Nanobody variants against acetoacetate decarboxylase

The target is acetoacetate decarboxylase from Pseudomonadota: MMVDKRLEPEELPYPLPPWRHRFRTLSVYCEVDEAALARRVPAPLSLCSNIVQVTVMHFESTVPDRPYFDSAVIARVRYGERTGGNWVHAFTSTDQVLSGTRELWGYNMKLAQIGLHVDQDRIWGHTARLGQTLIEIDMATGGPAVPVPDMFPRLFVKALPETERPEAVDRQVVMMVADTEVTQTLWGEGLLRLASGGADPLGELQPGRVLGASYVAGNQVLNWGRIVTEAVQ

The starting nanobody, numbered sequentially like the target, is: EVQLLESGGGLVQPGGSLRLSCAASGRSISDYNMAWFRQAPGKERELVSEIMSNGYIIYADSVKGRFTISRDNSKNTLYLQMNSLKPEDTAVYYCNALLNTPYSVENYWGQGTLVTVSS

Computed backbone of the complex, before any changes:
Amino acid sequence: MMVDKRLEPEELPYPLPPWRHRFRTLSVYCEVDEAALARRVPAPLSLCSNIVQVTVMHFESTVPDRPYFDSAVIARVRYGERTGGNWVHAFTSTDQVLSGTRELWGYNMKLAQIGLHVDQDRIWGHTARLGQTLIEIDMATGGPAVPVPDMFPRLFVKALPETERPEAVDRQVVMMVADTEVTQTLWGEGLLRLASGGADPLGELQPGRVLGASYVAGNQVLNWGRIVTEAVQ
Amino acid sequence: EVQLLESGGGLVQPGGSLRLSCAASGRSISDYNMAWFRQAPGKERELVSEIMSNGYIIYADSVKGRFTISRDNSKNTLYLQMNSLKPEDTAVYYCNALLNTPYSVENYWGQGTLVTVSS
């Protein structure tokens, strides 16, 4: 008897795509140590610059049907003729999103406590994991737009482990397919701290000059992704 | 489809200057990331500078402070101002236009223009 490869939604701890959100995202763009950043980029991707987007995001979601937060350090990367953004450090606030993003699209997600706060002309966010603060970002609103590197589309390396050995079941470069409608953009002055804790060595990035900060709100649909690698073998 | 045509190359003495142009036709370049690459004989093609559609600029370390990239979307043209030229800048310079979407990659190259820096 052949095993049916089709997945029923009830077999998974997360809903299948598309995922549907209202989102709000605080980002600070800064220079970091290039060698440290390059070591974090998963093969076969390569680093394009030493500028990162450090971001804390909130999603009010109808699929999955509960709100959640993400945060990340995002690097500009190249794969062949393609460029995009890779979440070289990635965090989420829920188990459903943790498993779903890793298994569907290849995010290198970890579970963390994440918050995003708005108070008049100040917006700030934070990420902590296992009792250690890793990310703190802060924006004072009221600045002009500043050119920053393009971090889209998102590119991931999906490499789920084999059961019997330290190998990947399959290694695929995945491009995210998202439909995004931006409804608000604010720019401002940004502040940033990155710290190390346990297995999370974010302090090694040694952040330097801040280019700017932005707060973006809108609507998003995350679709099934696209495999853009040629299969190994 | 975008066609790219480089011009402005030539022979120049060390310490001299040249301005390269890349005229684009067929489609507006305003949404493209534009770049200059160069290839010396026997070497791999390397990035010289990139100017993204949002205005962000990257320079290779070897040319930083000496070269300036710019674009004029109204003339559909990319420029490279090269100052303080050195013999190691000798190469064929190529214009590149890249648009990378979830549904397609558009990647166009010009034919190149030769820059020779020698006494």

All structures and binding effects here are computed predictions, not measurements.

1. Q: The starting nanobody has no reliable pose, so its Tyr56, Leu98 and Asn100 have no known partners. Claim: the Y56S, L98F, N100V variant is predicted to bind better. Agree or disagree? A: Disagree; it is predicted to bind worse. It also lacks a reliable pose, so contacts offer no explanation. The starting design remains the current lead.

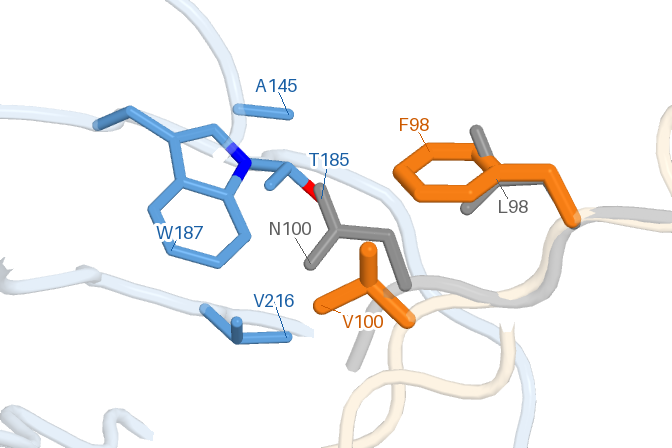
N100V and L98F in an overlay near target Ala145, Thr185, Trp187 and Val216, with old side chains gray, new ones orange and target residues blue. In every panel, a dashed line is a polar contact in that particular model; some don't hold up in repeat predictions, and the text doesn't count them.

2. Q: The binder's Ile58, Leu98 and Tyr103 likewise have no known contacts. Good or bad for predicted binding: I58W, L98K and Y103W together? A: Very good, and this becomes the current lead. A credible pose appears. Trp58 rests against the target's Cys48 and Ser49 and hydrogen-bonds to the Cys48 backbone. Lys98 bonds to the backbone of target Glu81, and Trp103 to target Asp179. Each new side chain can donate a hydrogen bond, which may help fix the pose, but their contributions cannot be separated.

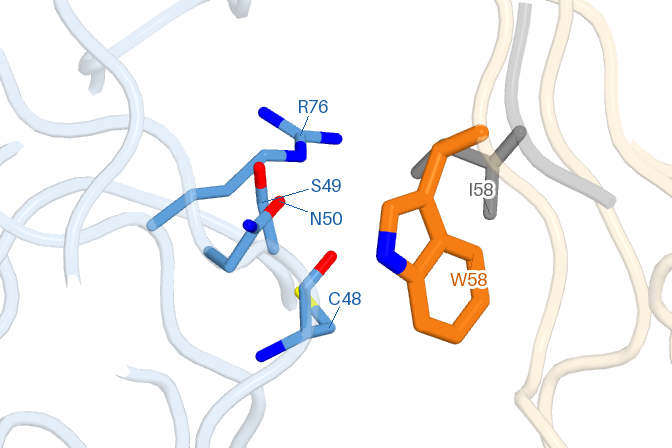
I58W beside target Cys48, Ser49, Asn50 and Arg76.

3. Q: The binder's Asn54, in CDR2, hydrogen-bonds to the backbone of target Val148. How, does N54D change predicted binding? A: It erodes it severely, and no reliable pose remains. Aspartate has almost the same shape but cannot donate a hydrogen bond, and its charge may be unwelcome near target Asp150. Asn54 stays.

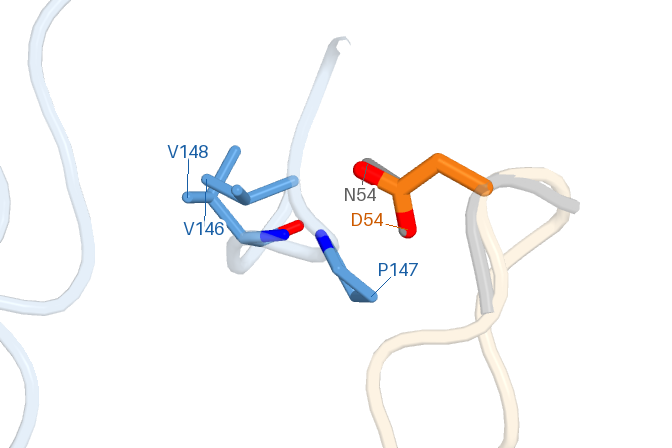
N54D in an overlay near target Val146, Pro147 and Val148.

4. Q: The binder's Asn100, in CDR3, only grazes target Asp150. Is the N100S variant expected to hold the target more tightly? A: Seemingly yes, and it becomes the current lead. Ser100 makes no lasting target contact. Elsewhere, binder Asn54 gains packing against target Pro147, while binder Pro102 loses it against target Thr180. The benefit may be indirect, with a smaller side chain letting the loop settle differently.

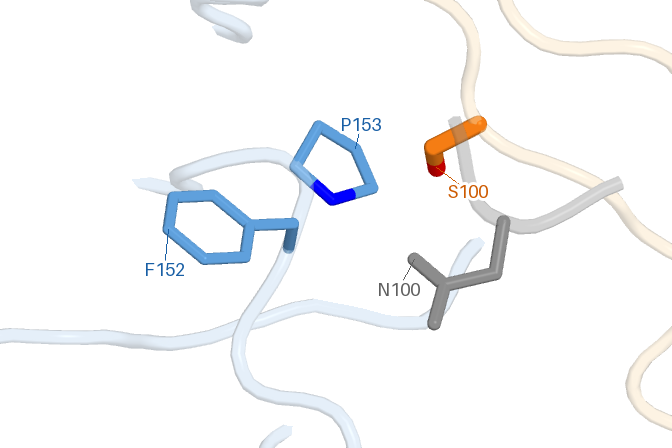
N100S in an overlay near target Phe152 and Pro153.

5. Q: Binder Glu50 forms a salt bridge with target Arg76, and binder Ser104 brushes target Val177. Binder Tyr56 hydrogen-bonds to the target's Ser49 and lies against its Ile51, Pro147, Val148 and Pro149. Claim: the E50Y, Y56G, S104Y variant is predicted to beat the current lead. Agree or disagree? A: Disagree; predicted binding is far worse, with no dependable pose. Removing both a charge pair and a well-packed ring is a plausible cause, though no single mutation can be blamed. None is kept.

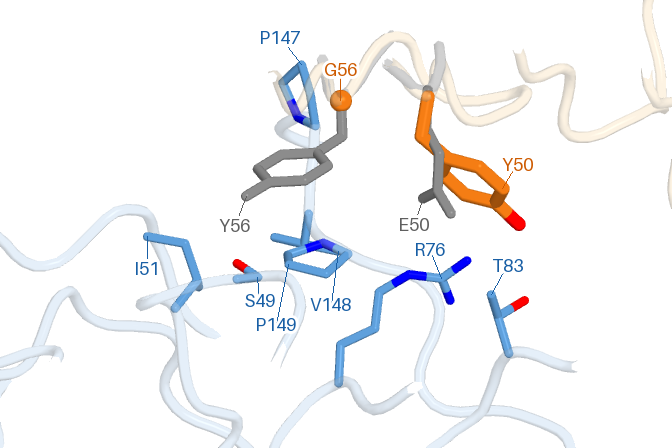
E50Y and Y56G in an overlay near target Ser49, Ile51, Arg76 and Pro147 to Pro149.

6. Q: The binder's Met52 nestles against target Arg76, Pro149 and Asp150. Is M52F good or bad for modelled binding? A: Bad, so Met52 stays. The nanobody takes a different pose, with Phe52 against target Ser49, Arg76 and Pro149 and no longer against Asp150. Flexible methionine probably follows this uneven surface better than a rigid ring does.

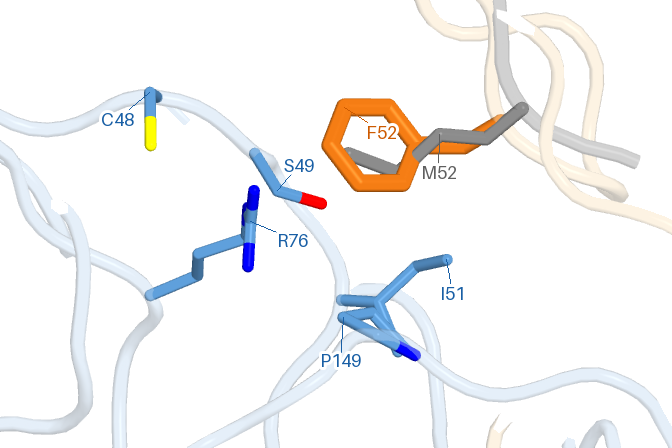
M52F in an overlay near target Cys48, Ser49, Ile51, Arg76 and Pro149.

7. Q: Binder Tyr56 combines a hydrogen bond to target Ser49 with packing on Ile51 and the Pro147 to Pro149 stretch. What does Y56F do to predicted binding? A: It erodes it, and the current lead stands. Phe56 keeps the packing but loses the hydrogen bond, and binder Val105 comes away from target Met175. Since the two side chains differ only by a hydroxyl, that group's bond to Ser49 probably matters.

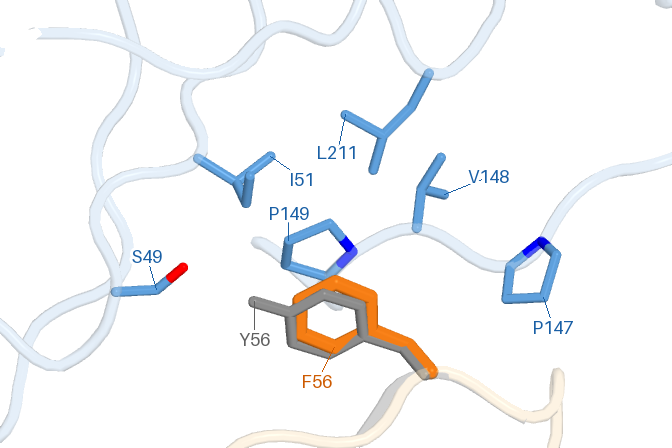
Y56F beside target Ser49, Ile51, Pro147, Val148 and Pro149.

8. Q: In the current lead, binder Trp103 makes only glancing contact with target Val177 and Asp179. Does the W103Y variant, which restores the original residue, grip more tightly in the model? A: Seemingly not; its predicted grip loosens greatly, so Trp103 stays. The pose changes, putting Tyr103 against target Phe23, Phe152, Thr180, Val182 and Val216. A well-surrounded side chain does not guarantee a better complex. Tryptophan may favor the earlier arrangement, although its light contacts do not explain so large an effect.

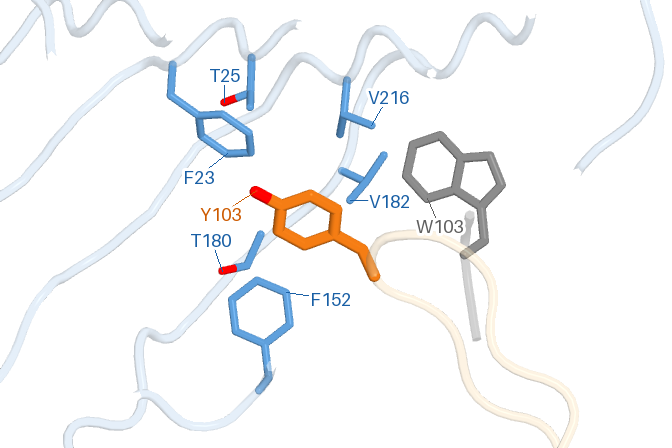
W103Y in an overlay near target Phe23, Phe152, Thr180, Val182 and Val216.

9. Q: The binder's Thr101, in CDR3, has no persistent contact with the target. Claim: the T101K variant is a better predicted binder than the current lead. Agree or disagree? A: Agree, it is predicted to bind better and becomes the current lead. Lys101 has no persistent partner either, so contacts do not explain the gain. Long-range attraction to acidic target residues such as Asp150 and Asp179 is one possibility.

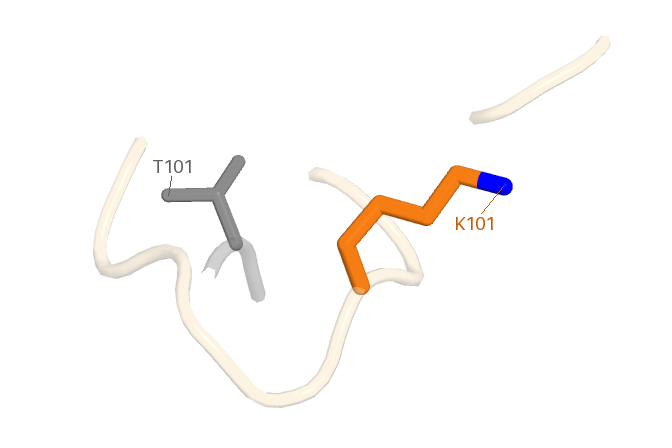
T101K in an overlay, with no target residue close enough to be drawn.

10. Q: Binder Met52 touches target Arg76, Pro149 and Asp150. Binder Trp58 covers target Cys48 and Ser49 and bonds to the Cys48 backbone, and binder Trp103 now rests on target Thr180. Good or bad for computed binding: M52F, W58L and W103Y together? A: Very bad, and all are discarded. Phe52 keeps methionine's partners, but Leu58 only skims target Cys48, Ser49 and Arg76, and Tyr103 only skims Val177 through Thr180. Binder Leu47 loses its packing on target Cys48, while binder Tyr56 and Lys98 lose their hydrogen bonds. Smaller replacements for both tryptophans may loosen the whole interface. M52F and W103Y have each hurt alone, so the share due to W58L is unknown.

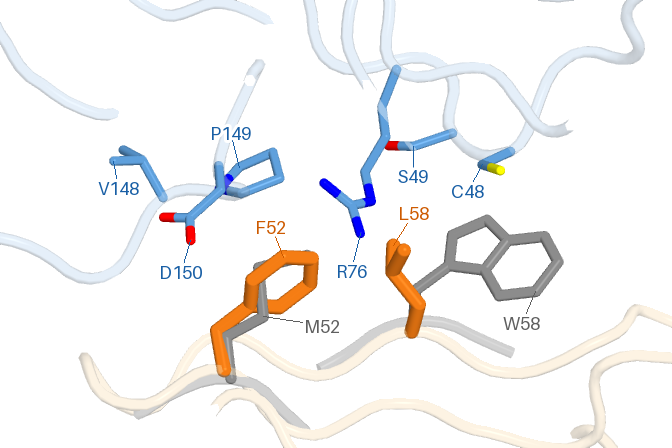
M52F and W58L beside target Cys48, Ser49, Arg76, Pro149 and Asp150.

11. Q: Binder Asn33, in CDR1, hydrogen-bonds to target Asp150. Binder Asn54 touches target Pro147 and bonds to the Val148 backbone, while binder Tyr56 bonds to target Ser49 and covers the neighboring nonpolar patch. How do N33D, N54D and Y56Q together change predicted binding? A: They erode it sharply, leaving no trustworthy pose, and the current lead stands. Asp33 would face another negative charge, and glutamine lacks tyrosine's flat ring. However, N54D alone has already caused a large loss and could be enough here.

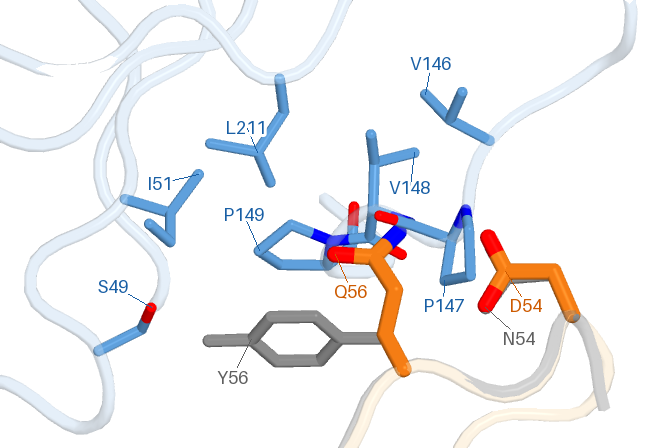
Y56Q and N54D in an overlay near target Ser49, Ile51 and Val146 to Pro149.

12. Q: Binder Tyr56 still bonds to target Ser49 and sits on Ile51, Pro147, Val148 and Pro149. Is the Y56W variant predicted to hold on more tightly? A: Seemingly not; its computed grip is much looser, so Tyr56 stays. Trp56 keeps the Pro147 to Pro149 contacts and presses on target Ser49 and Arg76, but loses Ile51 and the hydrogen bond. Binder Trp103 gains contacts with target Phe152, Arg154 and Met176, which do not compensate. The larger ring probably fits poorly and cannot stand in for the hydroxyl.

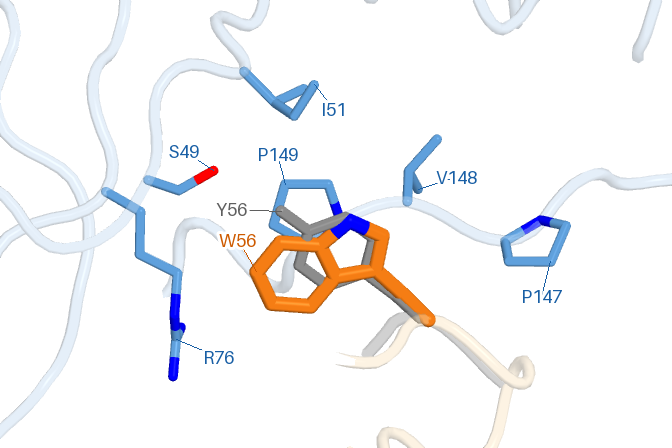
Y56W beside target Ser49, Ile51, Arg76 and Pro147 to Pro149.

13. Q: Binder Tyr56, with the same target partners, meets Y56F again, now in the presence of binder Lys101. Claim: this variant is predicted to bind better than the current lead. Agree or disagree? A: Disagree; it is predicted to bind worse and is set aside. The ring's packing survives, but the bond to target Ser49 disappears, and binder Leu47 slips off target Cys48. The same result in two backgrounds strengthens the case for the hydroxyl.

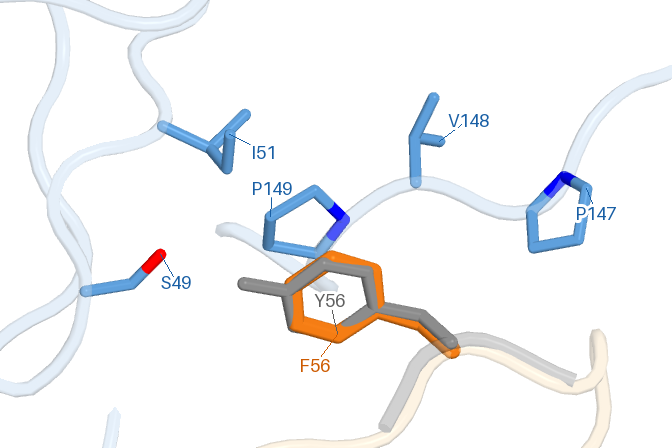
Y56F among target Ser49, Ile51, Pro147, Val148 and Pro149.

14. Q: The binder's Gly55, between Asn54 and Tyr56 in CDR2, lightly touches target Pro147. Is G55I good or bad for predicted binding? A: Very bad, and Gly55 stays. The variant has no reliable pose. Glycine allows close approach and backbone angles that other residues resist, so isoleucine may crowd the target or distort the turn.

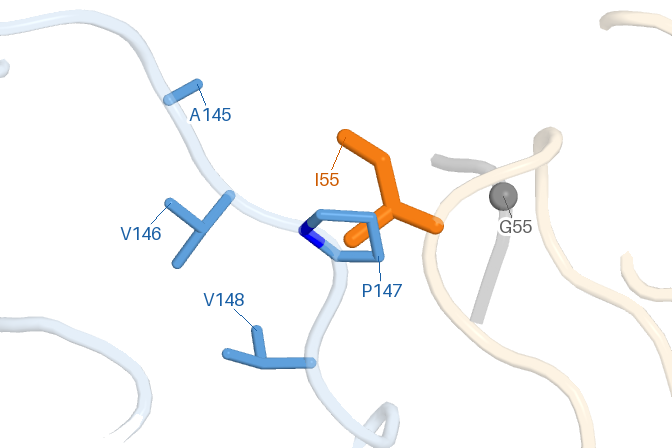
G55I in an overlay near target Ala145 to Val148.

15. Q: Binder Gly55 still just reaches target Pro147. How does G55V change modelled binding? A: It erodes it heavily, again without a dependable pose, and is not kept. Valine is smaller than isoleucine but also branches next to the backbone, so the same crowding or strain probably applies.

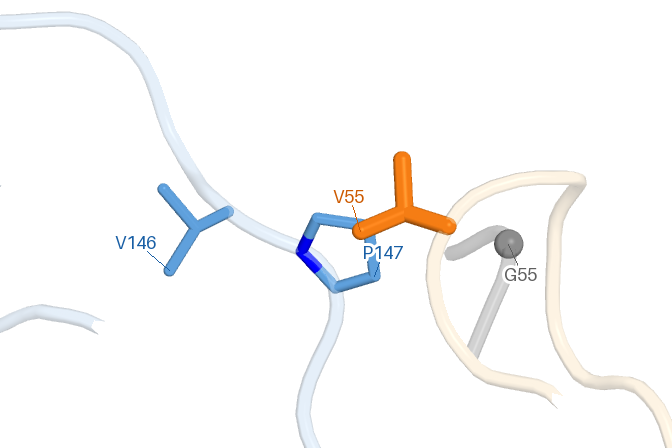
G55V in an overlay near target Val146 and Pro147.

The best design overall comes from variant 9 and carries I58W, L98K, N100S, T101K and Y103W. It has a confidently modelled interface and is predicted to bind far better than the start.

Its sequence is: EVQLLESGGGLVQPGGSLRLSCAASGRSISDYNMAWFRQAPGKERELVSEIMSNGYIWYADSVKGRFTISRDNSKNTLYLQMNSLKPEDTAVYYCNAKLSKPWSVENYWGQGTLVTVSS

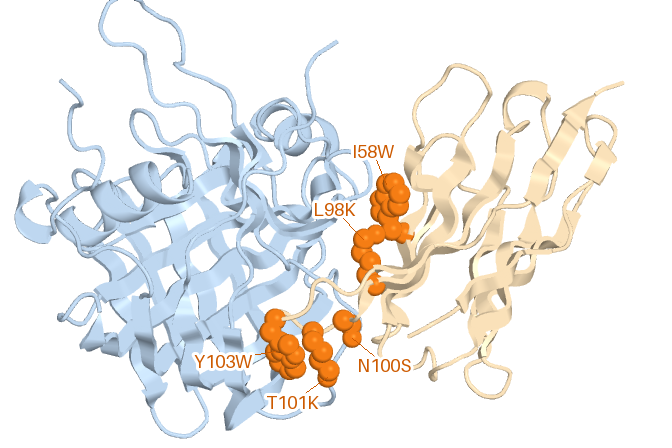
The whole final complex, with the target pale blue, the binder pale orange and side chains that differ from the start as orange spheres.

The predictions favor a binder whose CDR2 fits closely against the target's Cys48 to Ile51 and Pro147 to Asp150 stretches. They favor tyrosine at binder position 56 for both ring and hydroxyl, a hydrogen-bond donor such as asparagine at 54, glycine at 55 and flexible methionine at 52. In CDR3 they favor tryptophan at 103 and, for less clear reasons, serine at 100 and lysine at 101.

Other modelled contacts are not tested singly. Binder Trp58 covers target Cys48 and Ser49, binder Glu50 pairs with target Arg76, and binder Asn33 bonds to target Asp150. Target Glu81 receives a backbone hydrogen bond from binder Lys98, a salt bridge from framework Arg45 and packing from framework Trp109. Binder Leu47 rests on target Cys48 and Arg78, and binder Pro102 on target Phe152 and Thr180. One possible repulsion remains, between binder Asp61 and target Glu34.

The predictions argue against negative charge at binder position 54, branched side chains at 55, phenylalanine at 52, other aromatic rings at 56 and tyrosine at 103, even when a swap creates new contacts.